# Reading a minibinder interface on a SnoaL-like protein

The surface this binder covers is a mostly helical patch of a SnoaL-like domain-containing protein from Acidihalobacter, where greasy side chains lie among acidic ones. The 74-residue minibinder meets it with its first and third helices. All structures and binding outcomes here come from calculation, and none has been measured.

Target sequence: MSGPVYSSPEACEAAYYAALQAADHEAMMSVWADTDDVVCMHPAPGARPQVGVLSVMEGWLAVFARALDVRVEPLCLWRETDVELAVHVGEERIVRAGELMPSGVLHYCNSYRRFSEGWRMIGHLATPQAKPSPPLTPSTSQGLH

Starting binder: DDDDDEEAVELLIQFIRLYARLLRDGSSPRQLELIFREVLERAREFGDAAVRLVRFIYRFLLRRRDRRRDDDDD

The predicted pose of the binder on its target:
């Protein structure tokens, strides 16, 4: 009675971002492992980790209740896959509806484990890219003496 | 509207927490059924999407309980 079979971490990650884009609660929970040791950490200052699949489900209910008019476009920059564990690291580009250029970028780290029913997500972290200080122009920087 | 969405989310979260606890504690099938029916009826006030989510959470928690029982009973 489990959900879809994800034959690779990449298929699972694609399903995660498809569920996120559609704000589809059932699809999102089919992506996650049904265990007590999964972790999701949403990008917000002071956000606390959500530990365990029920806490993760509560978090996604809250996220999808908000009508955010954005798309999230992932770009996987690094990945490592072992027999039973996989980690993907990259960027989530935030694009507001009707715009072509991203309005923000998040760093992400997604973790997956292989179960008998296929791969499932066990960890998601997205955090704002460390904001480089706006470049101080050479005259501005020197004027701060 | 926004207030209804927040109330619906609060209902769903309360359902997750209460029902999961009752299942873990081995509450009677009758008590479990009464709680599910109460939450389902309240969800109807928020519309079909909330009702669908209550039913999804219900199935999710029961599948989880059944998996744990298979592990523990043996």
């Amino acid at each position: 009675m489990s959900g879809p079979v994800y034959s690779s971490p990449e298929a699972c990650e694609a399903a995660y971002y498809a569920a996120l884009q559609a704000a589809d609660h059932e699809a999102m929970m089919s992506v996650w492992a049904d265990t007590d040791d999964v972790v999701c950490m949403h990008p917000a200052p002071g956000a606390r980790p959500q530990v365990g699949v029920l806490s993760v489900m509560e978090g996604w209910l809250a996220v999808f209740a908000r009508a955010l008019d954005v798309r999230v476009e992932p770009l996987c920059l690094w990945r490592e896959t072992d027999v039973e564990l996989a980690v993907h690291v990259g960027e989530e580009r935030i694009v507001r509806a009707g715009e072509l250029m991203p309005s923000g970028v998040l760093h992400y780290c997604n973790s997956y484990r292989r179960f008998s029913e296929g791969w499932r997500m066990i960890g998601h972290l997205a955090t704002p890219q460390a904001k480089p200080s706006p470049p101080l122009t050479p005259s501005t920087s020197q004027g701060l003496h | 509207d926004d207030d209804d969405d927040e109330e619906a989310v609060e209902l769903l979260i309360q359902f997750i927490r209460l029902y999961a606890r009752l299942l873990r504690d081995g509450s009677s099938p009758r008590q479990l059924e009464l709680i599910f029916r109460e939450v389902l009826e309240r969800a109807r006030e928020f519309g079909d999407a909330a009702v669908r989510l209550v039913r999804f959470i219900y199935r999710f928690l029961l599948r989880r309980r059944d998996r744990r029982r298979d592990d523990d009973d043996d």

Each mutant is built from and compared with the reference, the best design so far. Mutations are always in the binder, and target residues are marked as such.

## Helix 3 and the acidic rim

Problem: Arg64 forms salt bridges with target Asp34 and Asp36 and lies against target Leu54. What does Arg64Ala do?

Solution: It is predicted to destabilize the complex greatly, and no reliable pose emerges. A methyl group can neither pair with the aspartates nor cover the leucine, which probably explains the loss.

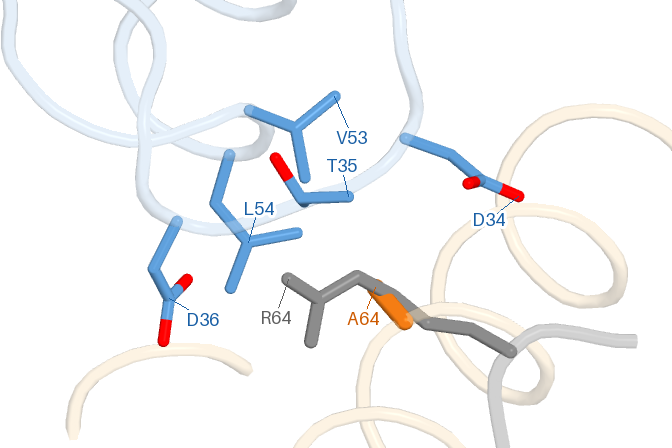
Arg64Ala near target Asp34, Asp36 and Leu54, with the old side chain gray, the new one orange and target residues blue. Here and below, any dashes link polar atoms that lie close in one sampled model; the description keeps to bonds found in a majority of the models.

Problem: Phe56 rests on target Glu26 and Met29, Arg59 and Arg63 graze the target, and Arg68 pairs with target Asp36. How does Phe56Tyr/Arg59Tyr/Arg63Gln/Arg68Glu fare?

Solution: It comes out far behind in the prediction, with its placement uncertain. Losing three positive charges and adding a negative one plausibly suits this acidic surface poorly, though no mutation is isolated.

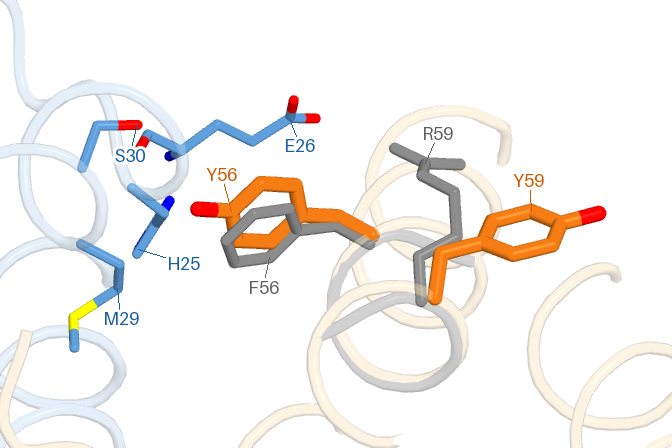
Phe56Tyr and Arg59Tyr, overlaid on the reference pose near target Glu26 and Met29.

## The start of helix 1

Problem: Asp5 only brushes target Ala65. Does Asp5Asn matter?

Solution: The calculation favors it, and it becomes the reference. Asn5 hydrogen-bonds to the backbone of target Ala65, probably because its amide can donate a hydrogen bond where a carboxylate cannot.

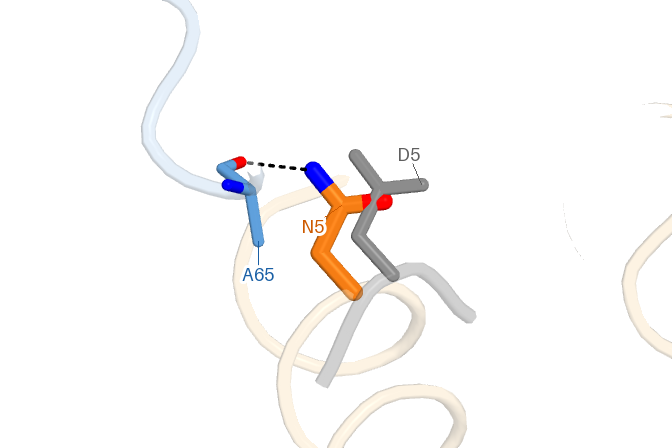
Asp5Asn beside target Ala65.

Problem: Asn5 holds that hydrogen bond, while Gln14 and Asp70 have no lasting target contact. What follows from Asn5Arg/Gln14Asp/Asp70Arg?

Solution: This mutant comes out ahead in the prediction, and all three mutations carry forward. Arg5 only skims target Ala65 and the other two remain out of contact, so contacts do not explain the gain. A more positive net charge may help.

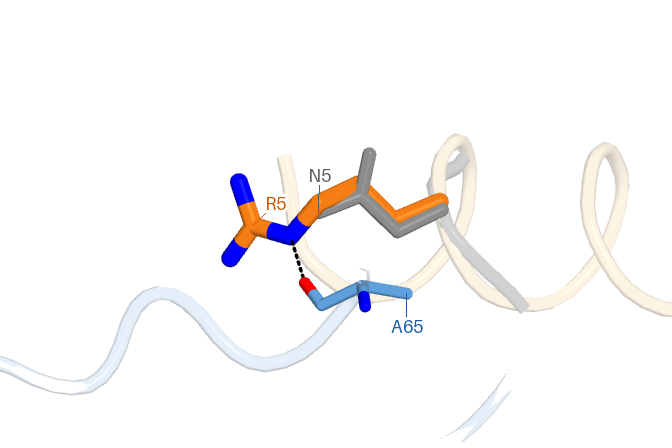
Asn5Arg beside target Ala65.

## The central patch and its borders

Problem: Arg5 skims target Ala65, Ile13 and Arg17 lean on target Glu58 (Arg17 with a salt bridge), and Leu53 touches target His25 and Leu61. What about Arg5Val/Ile13Leu/Arg17Lys/Leu53Trp?

Solution: It is strongly disfavored by the calculation, which finds no dependable pose. Tryptophan may crowd the interface, but any of the four could contribute.

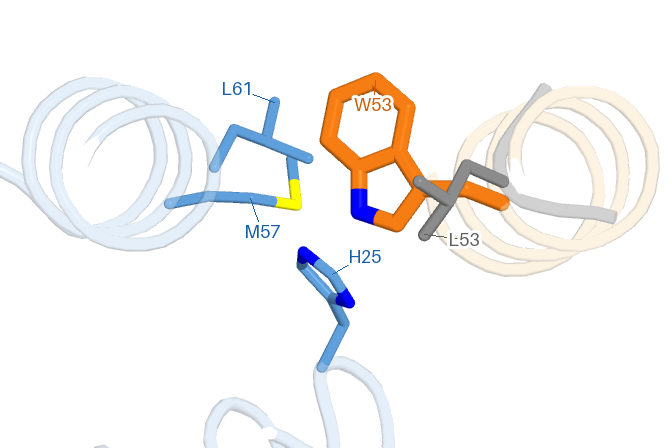
Leu53Trp, overlaid on the reference pose near target His25, Met57 and Leu61.

Problem: Asp2 has no steady partner, Val9 touches target Ala62, Leu53 meets target His25 and Leu61, and Phe60 covers target Met29, Val53, Leu54 and Met57. Where does Asp2Arg/Val9Ala/Leu53Asn/Phe60Tyr land?

Solution: It is predicted to stabilize the complex and becomes the reference. Tyr60 sits against target Asp34, Val53 and Met57, while Ala9 and Asn53 make only glancing contact. Arg5 now reaches target Ala67, and Ile13 reaches target Leu61. Tyrosine may suit a border between greasy and polar surface, but the credit cannot be divided, and the gain comes despite Arg2 lying near the like-charged target Arg66.

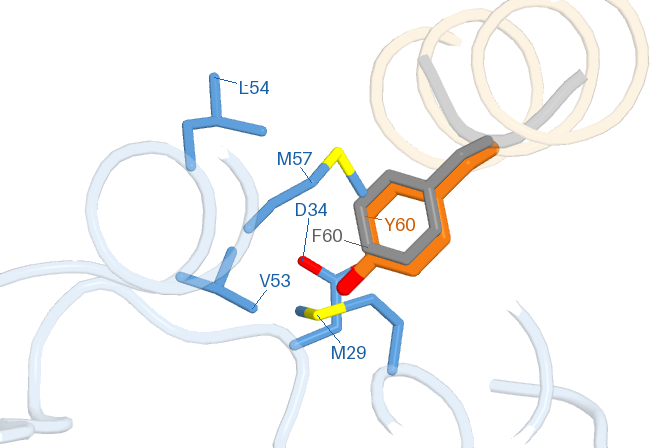
Phe60Tyr among target Met29, Asp34, Val53, Leu54 and Met57.

Problem: Glu38 and Glu41 in helix 2, like Arg52 in helix 3, make no steady target contact. What is the effect of Glu38Pro/Glu41Arg/Arg52Lys?

Solution: The mutant comes out behind in the prediction, even though Lys52 gains a salt bridge to target Asp24 and touches target Glu26. Arg5 loses its contact with target Ala67. Proline may disturb helix 2, a cost that interface contacts would not directly show.

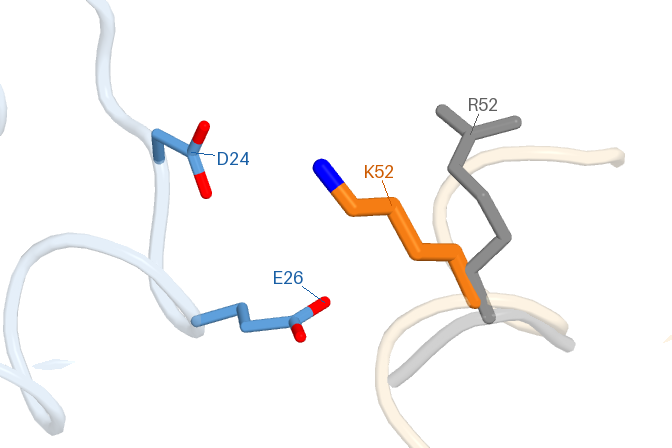
Arg52Lys near target Asp24 and Glu26.

Problem: Phe56 lies across target Glu26 and Met29. How does Phe56Ile compare?

Solution: The calculation disfavors it by a wide margin. Ile56 keeps target Glu26 but loses target Met29, and Arg64 loses its salt bridge to target Asp34. The broad phenyl ring probably supplies a fit that a shorter, branched side chain cannot.

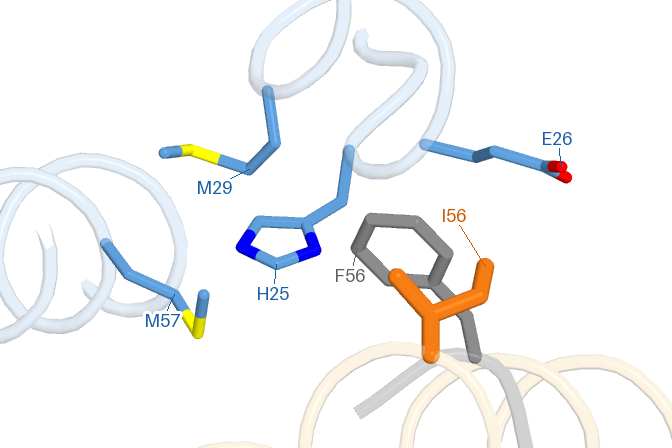
Phe56Ile near target His25, Glu26, Met29 and Met57.

Problem: Ile13 contacts target Glu58 and Leu61, Ile16 target Met57 and Glu58, and Phe56 target Glu26 and Met29, while Arg67 pairs with target Asp34. What happens with Ile13Met/Ile16Pro/Phe56Met/Arg67Ala?

Solution: A large destabilization is predicted, and the binder finds no convincing placement. Proline within helix 1 is one suspect, alongside the lost ring and salt bridge.

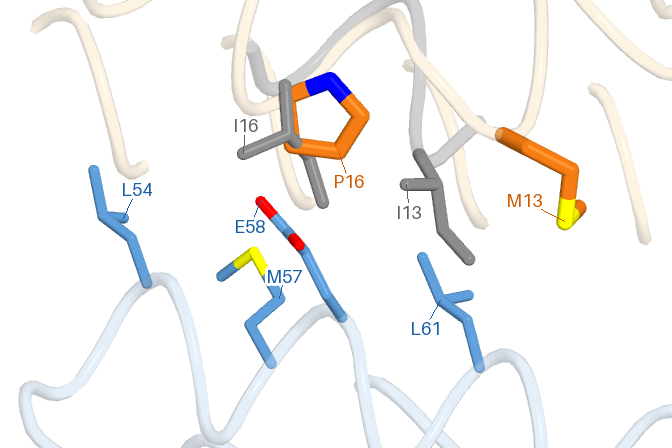
Ile16Pro and Ile13Met, overlaid on the reference pose near target Met57, Glu58 and Leu61.

Problem: Asp4 and Glu33 lack steady partners, Tyr60 touches target Asp34, Val53 and Met57, and Arg68 pairs with target Asp36. How does Asp4Leu/Glu33Tyr/Tyr60Met/Arg68Ala do?

Solution: It falls far behind in the prediction. The pose shifts: Met60 keeps target Val53 and Met57 but not Asp34, Ala68 makes no lasting contact, and Arg5 lets go of target Ala65. The ring at position 60 may help seat helix 3, although this mutant cannot establish that.

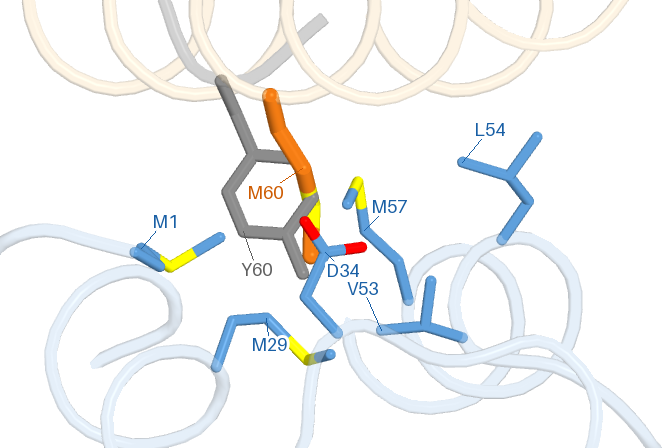
Tyr60Met near target Asp34, Val53 and Met57.

## The ends of the interface

Problem: Asp1, at the binder's tip, has no steady target contact. What does Asp1Asn change?

Solution: The prediction is essentially unchanged, and the reference stays. Asn1 also lacks a partner, so this position probably matters little.

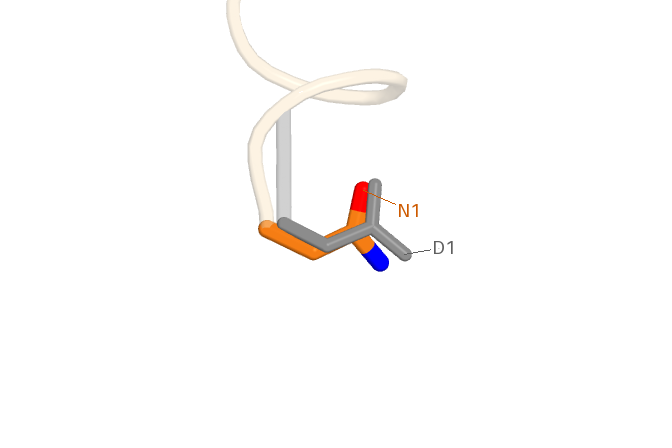
Asp1Asn, with no target residue close enough to draw.

Problem: In the current reference, Arg5 hydrogen-bonds to the backbone of target Ala65 and touches target Ala67. Phe56 rests on target Glu26 and Met29, and Ile57 on target Met57. What comes of Arg5Phe/Phe56Met/Ile57Phe?

Solution: The calculation heavily disfavors it and settles on no trustworthy pose. Phenylalanine cannot donate the side-chain hydrogen bond at position 5, and moving the ring from 56 to 57 may spoil the packing. These effects cannot be separated.

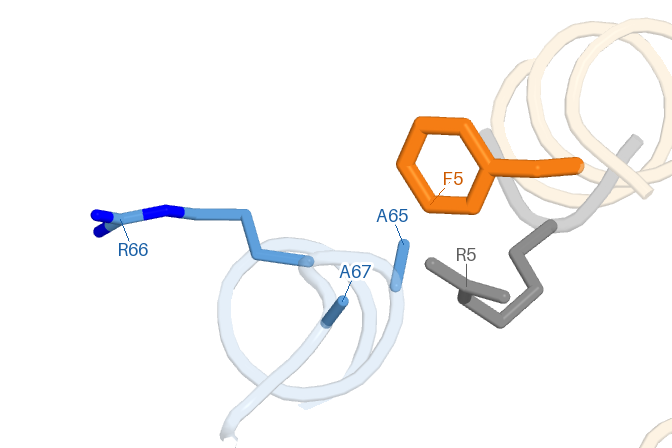
Arg5Phe, overlaid on the reference pose near target Ala65, Arg66 and Ala67.

Problem: Glu6 grazes target Ala65 and Ala20 grazes target Leu54. Ile16 contacts target Met57 and Glu58, and Arg64 bridges target Asp34 and Asp36. How does Glu6Arg/Ile16Met/Ala20Gly/Arg64Tyr fare?

Solution: It is predicted to destabilize the complex severely. Met16 adds contacts with target Leu54 and Leu61, while Arg6 and Gly20 have no steady ones. Tyr64 hydrogen-bonds to target Asp36 but forms no salt bridges. As with Arg64Ala, the missing charge is a likely cause, and glycine may also weaken helix 1.

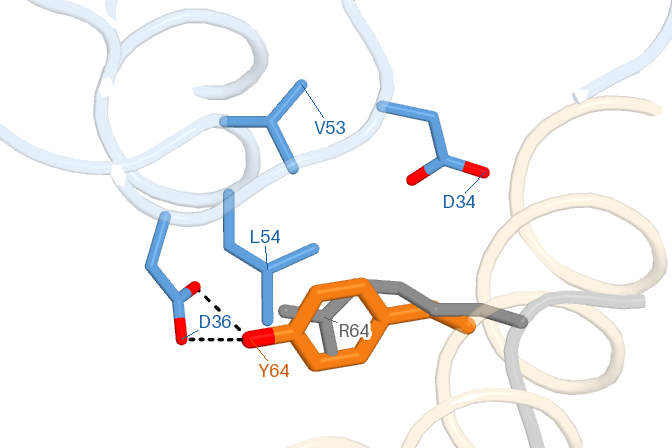
Arg64Tyr near target Asp34, Asp36, Val53 and Leu54.

Problem: Arg68 forms a salt bridge with target Asp36. What does Arg68Ala do alone?

Solution: The mutant comes out about level in the prediction and is not carried forward. Ala68 loses the contact, so this bridge seems dispensable, perhaps because Arg64 also pairs with that aspartate. The earlier setback involving Arg68Ala therefore probably owes more to its companion mutations.

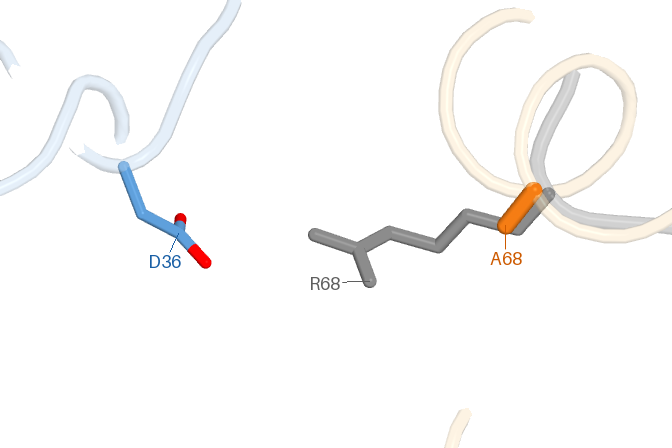
Arg68Ala beside target Asp36.

## Helix 1 along the target

Problem: Arg5 engages target Ala65 and Ala67, Ile16 meets target Met57 and Glu58, Arg59 now pairs with target Glu26, and Arg63 brushes target Ser2. What about Arg5Val/Ile16Asn/Arg59Lys/Arg63Glu?

Solution: The prediction puts it far behind, without a credible pose. Losing a hydrogen-bond donor, placing a polar group against methionine and adding negative charge could each contribute.

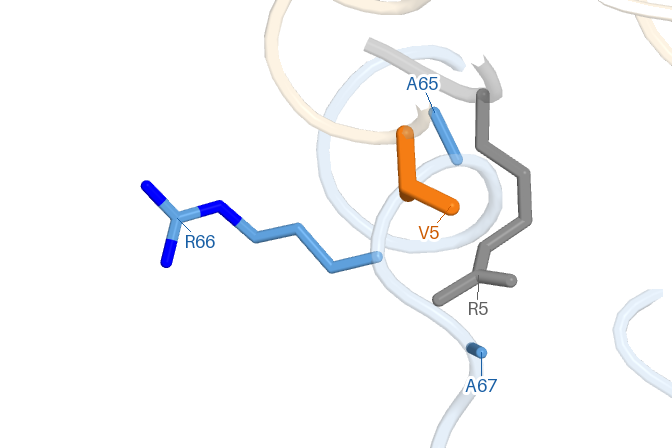
Arg5Val near target Ala65, Arg66 and Ala67.

Problem: Ile16 nestles against target Met57 and Glu58. What is the result of Ile16Ala?

Solution: It is sharply disfavored by the calculation. Ala16 scarcely reaches target Met57, and the binder's Leu61 loses contact with target Leu54. Alanine suits helices well, so lost hydrophobic packing is the likelier explanation.

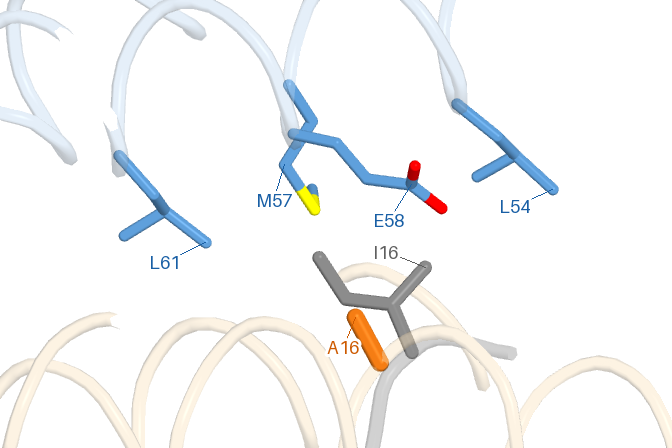
Ile16Ala near target Leu54, Met57, Glu58 and Leu61.

## What this target wants

The best design is the reference carrying Asp2Arg/Asp5Arg/Val9Ala/Gln14Asp/Leu53Asn/Phe60Tyr/Asp70Arg. It comes out far ahead of the start in the prediction, with a confidently modelled interface.

Final binder: DRDDREEAAELLIDFIRLYARLLRDGSSPRQLELIFREVLERAREFGDAAVRNVRFIYRYLLRRRDRRRRDDDD

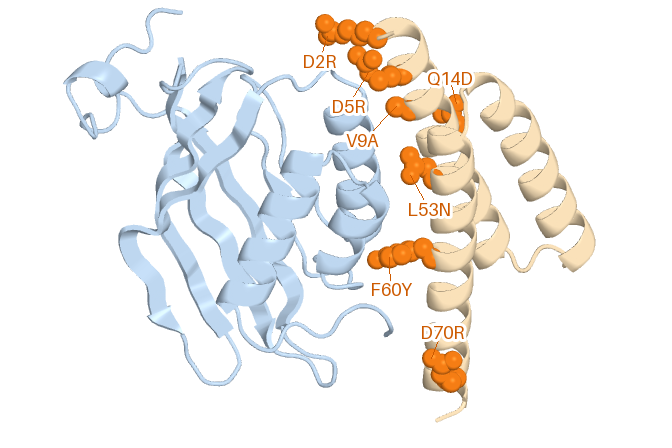
The final complex, with the target pale blue, the binder pale orange and side chains that differ from the start as orange spheres.

The predictions most clearly favor three binder residues, each tested alone: Ile16 for hydrophobic bulk against target Met57 and Glu58, Phe56 for a ring over target Glu26 and Met29, and Arg64 for a long, positive side chain reaching target Asp34 and Asp36. They also favor a hydrogen-bond donor at position 5, facing the backbone of target Ala65.

Evidence is less direct for an aromatic ring at position 60 and for the supporting contacts: Leu12 and Ile13 on target Leu61, and Arg17, Arg59 and Arg67 paired with target Glu58, Glu26 and Asp34, respectively. Asp1 and Arg68 each tolerate the substitution tested alone.

The calculations argue against shrinking positions 16 and 56 or removing the charge at 64, and more tentatively against helical prolines or extra negative charge facing the acidic rim. A new contact does not by itself improve a design, since several mutants gain one and still come out behind in the prediction.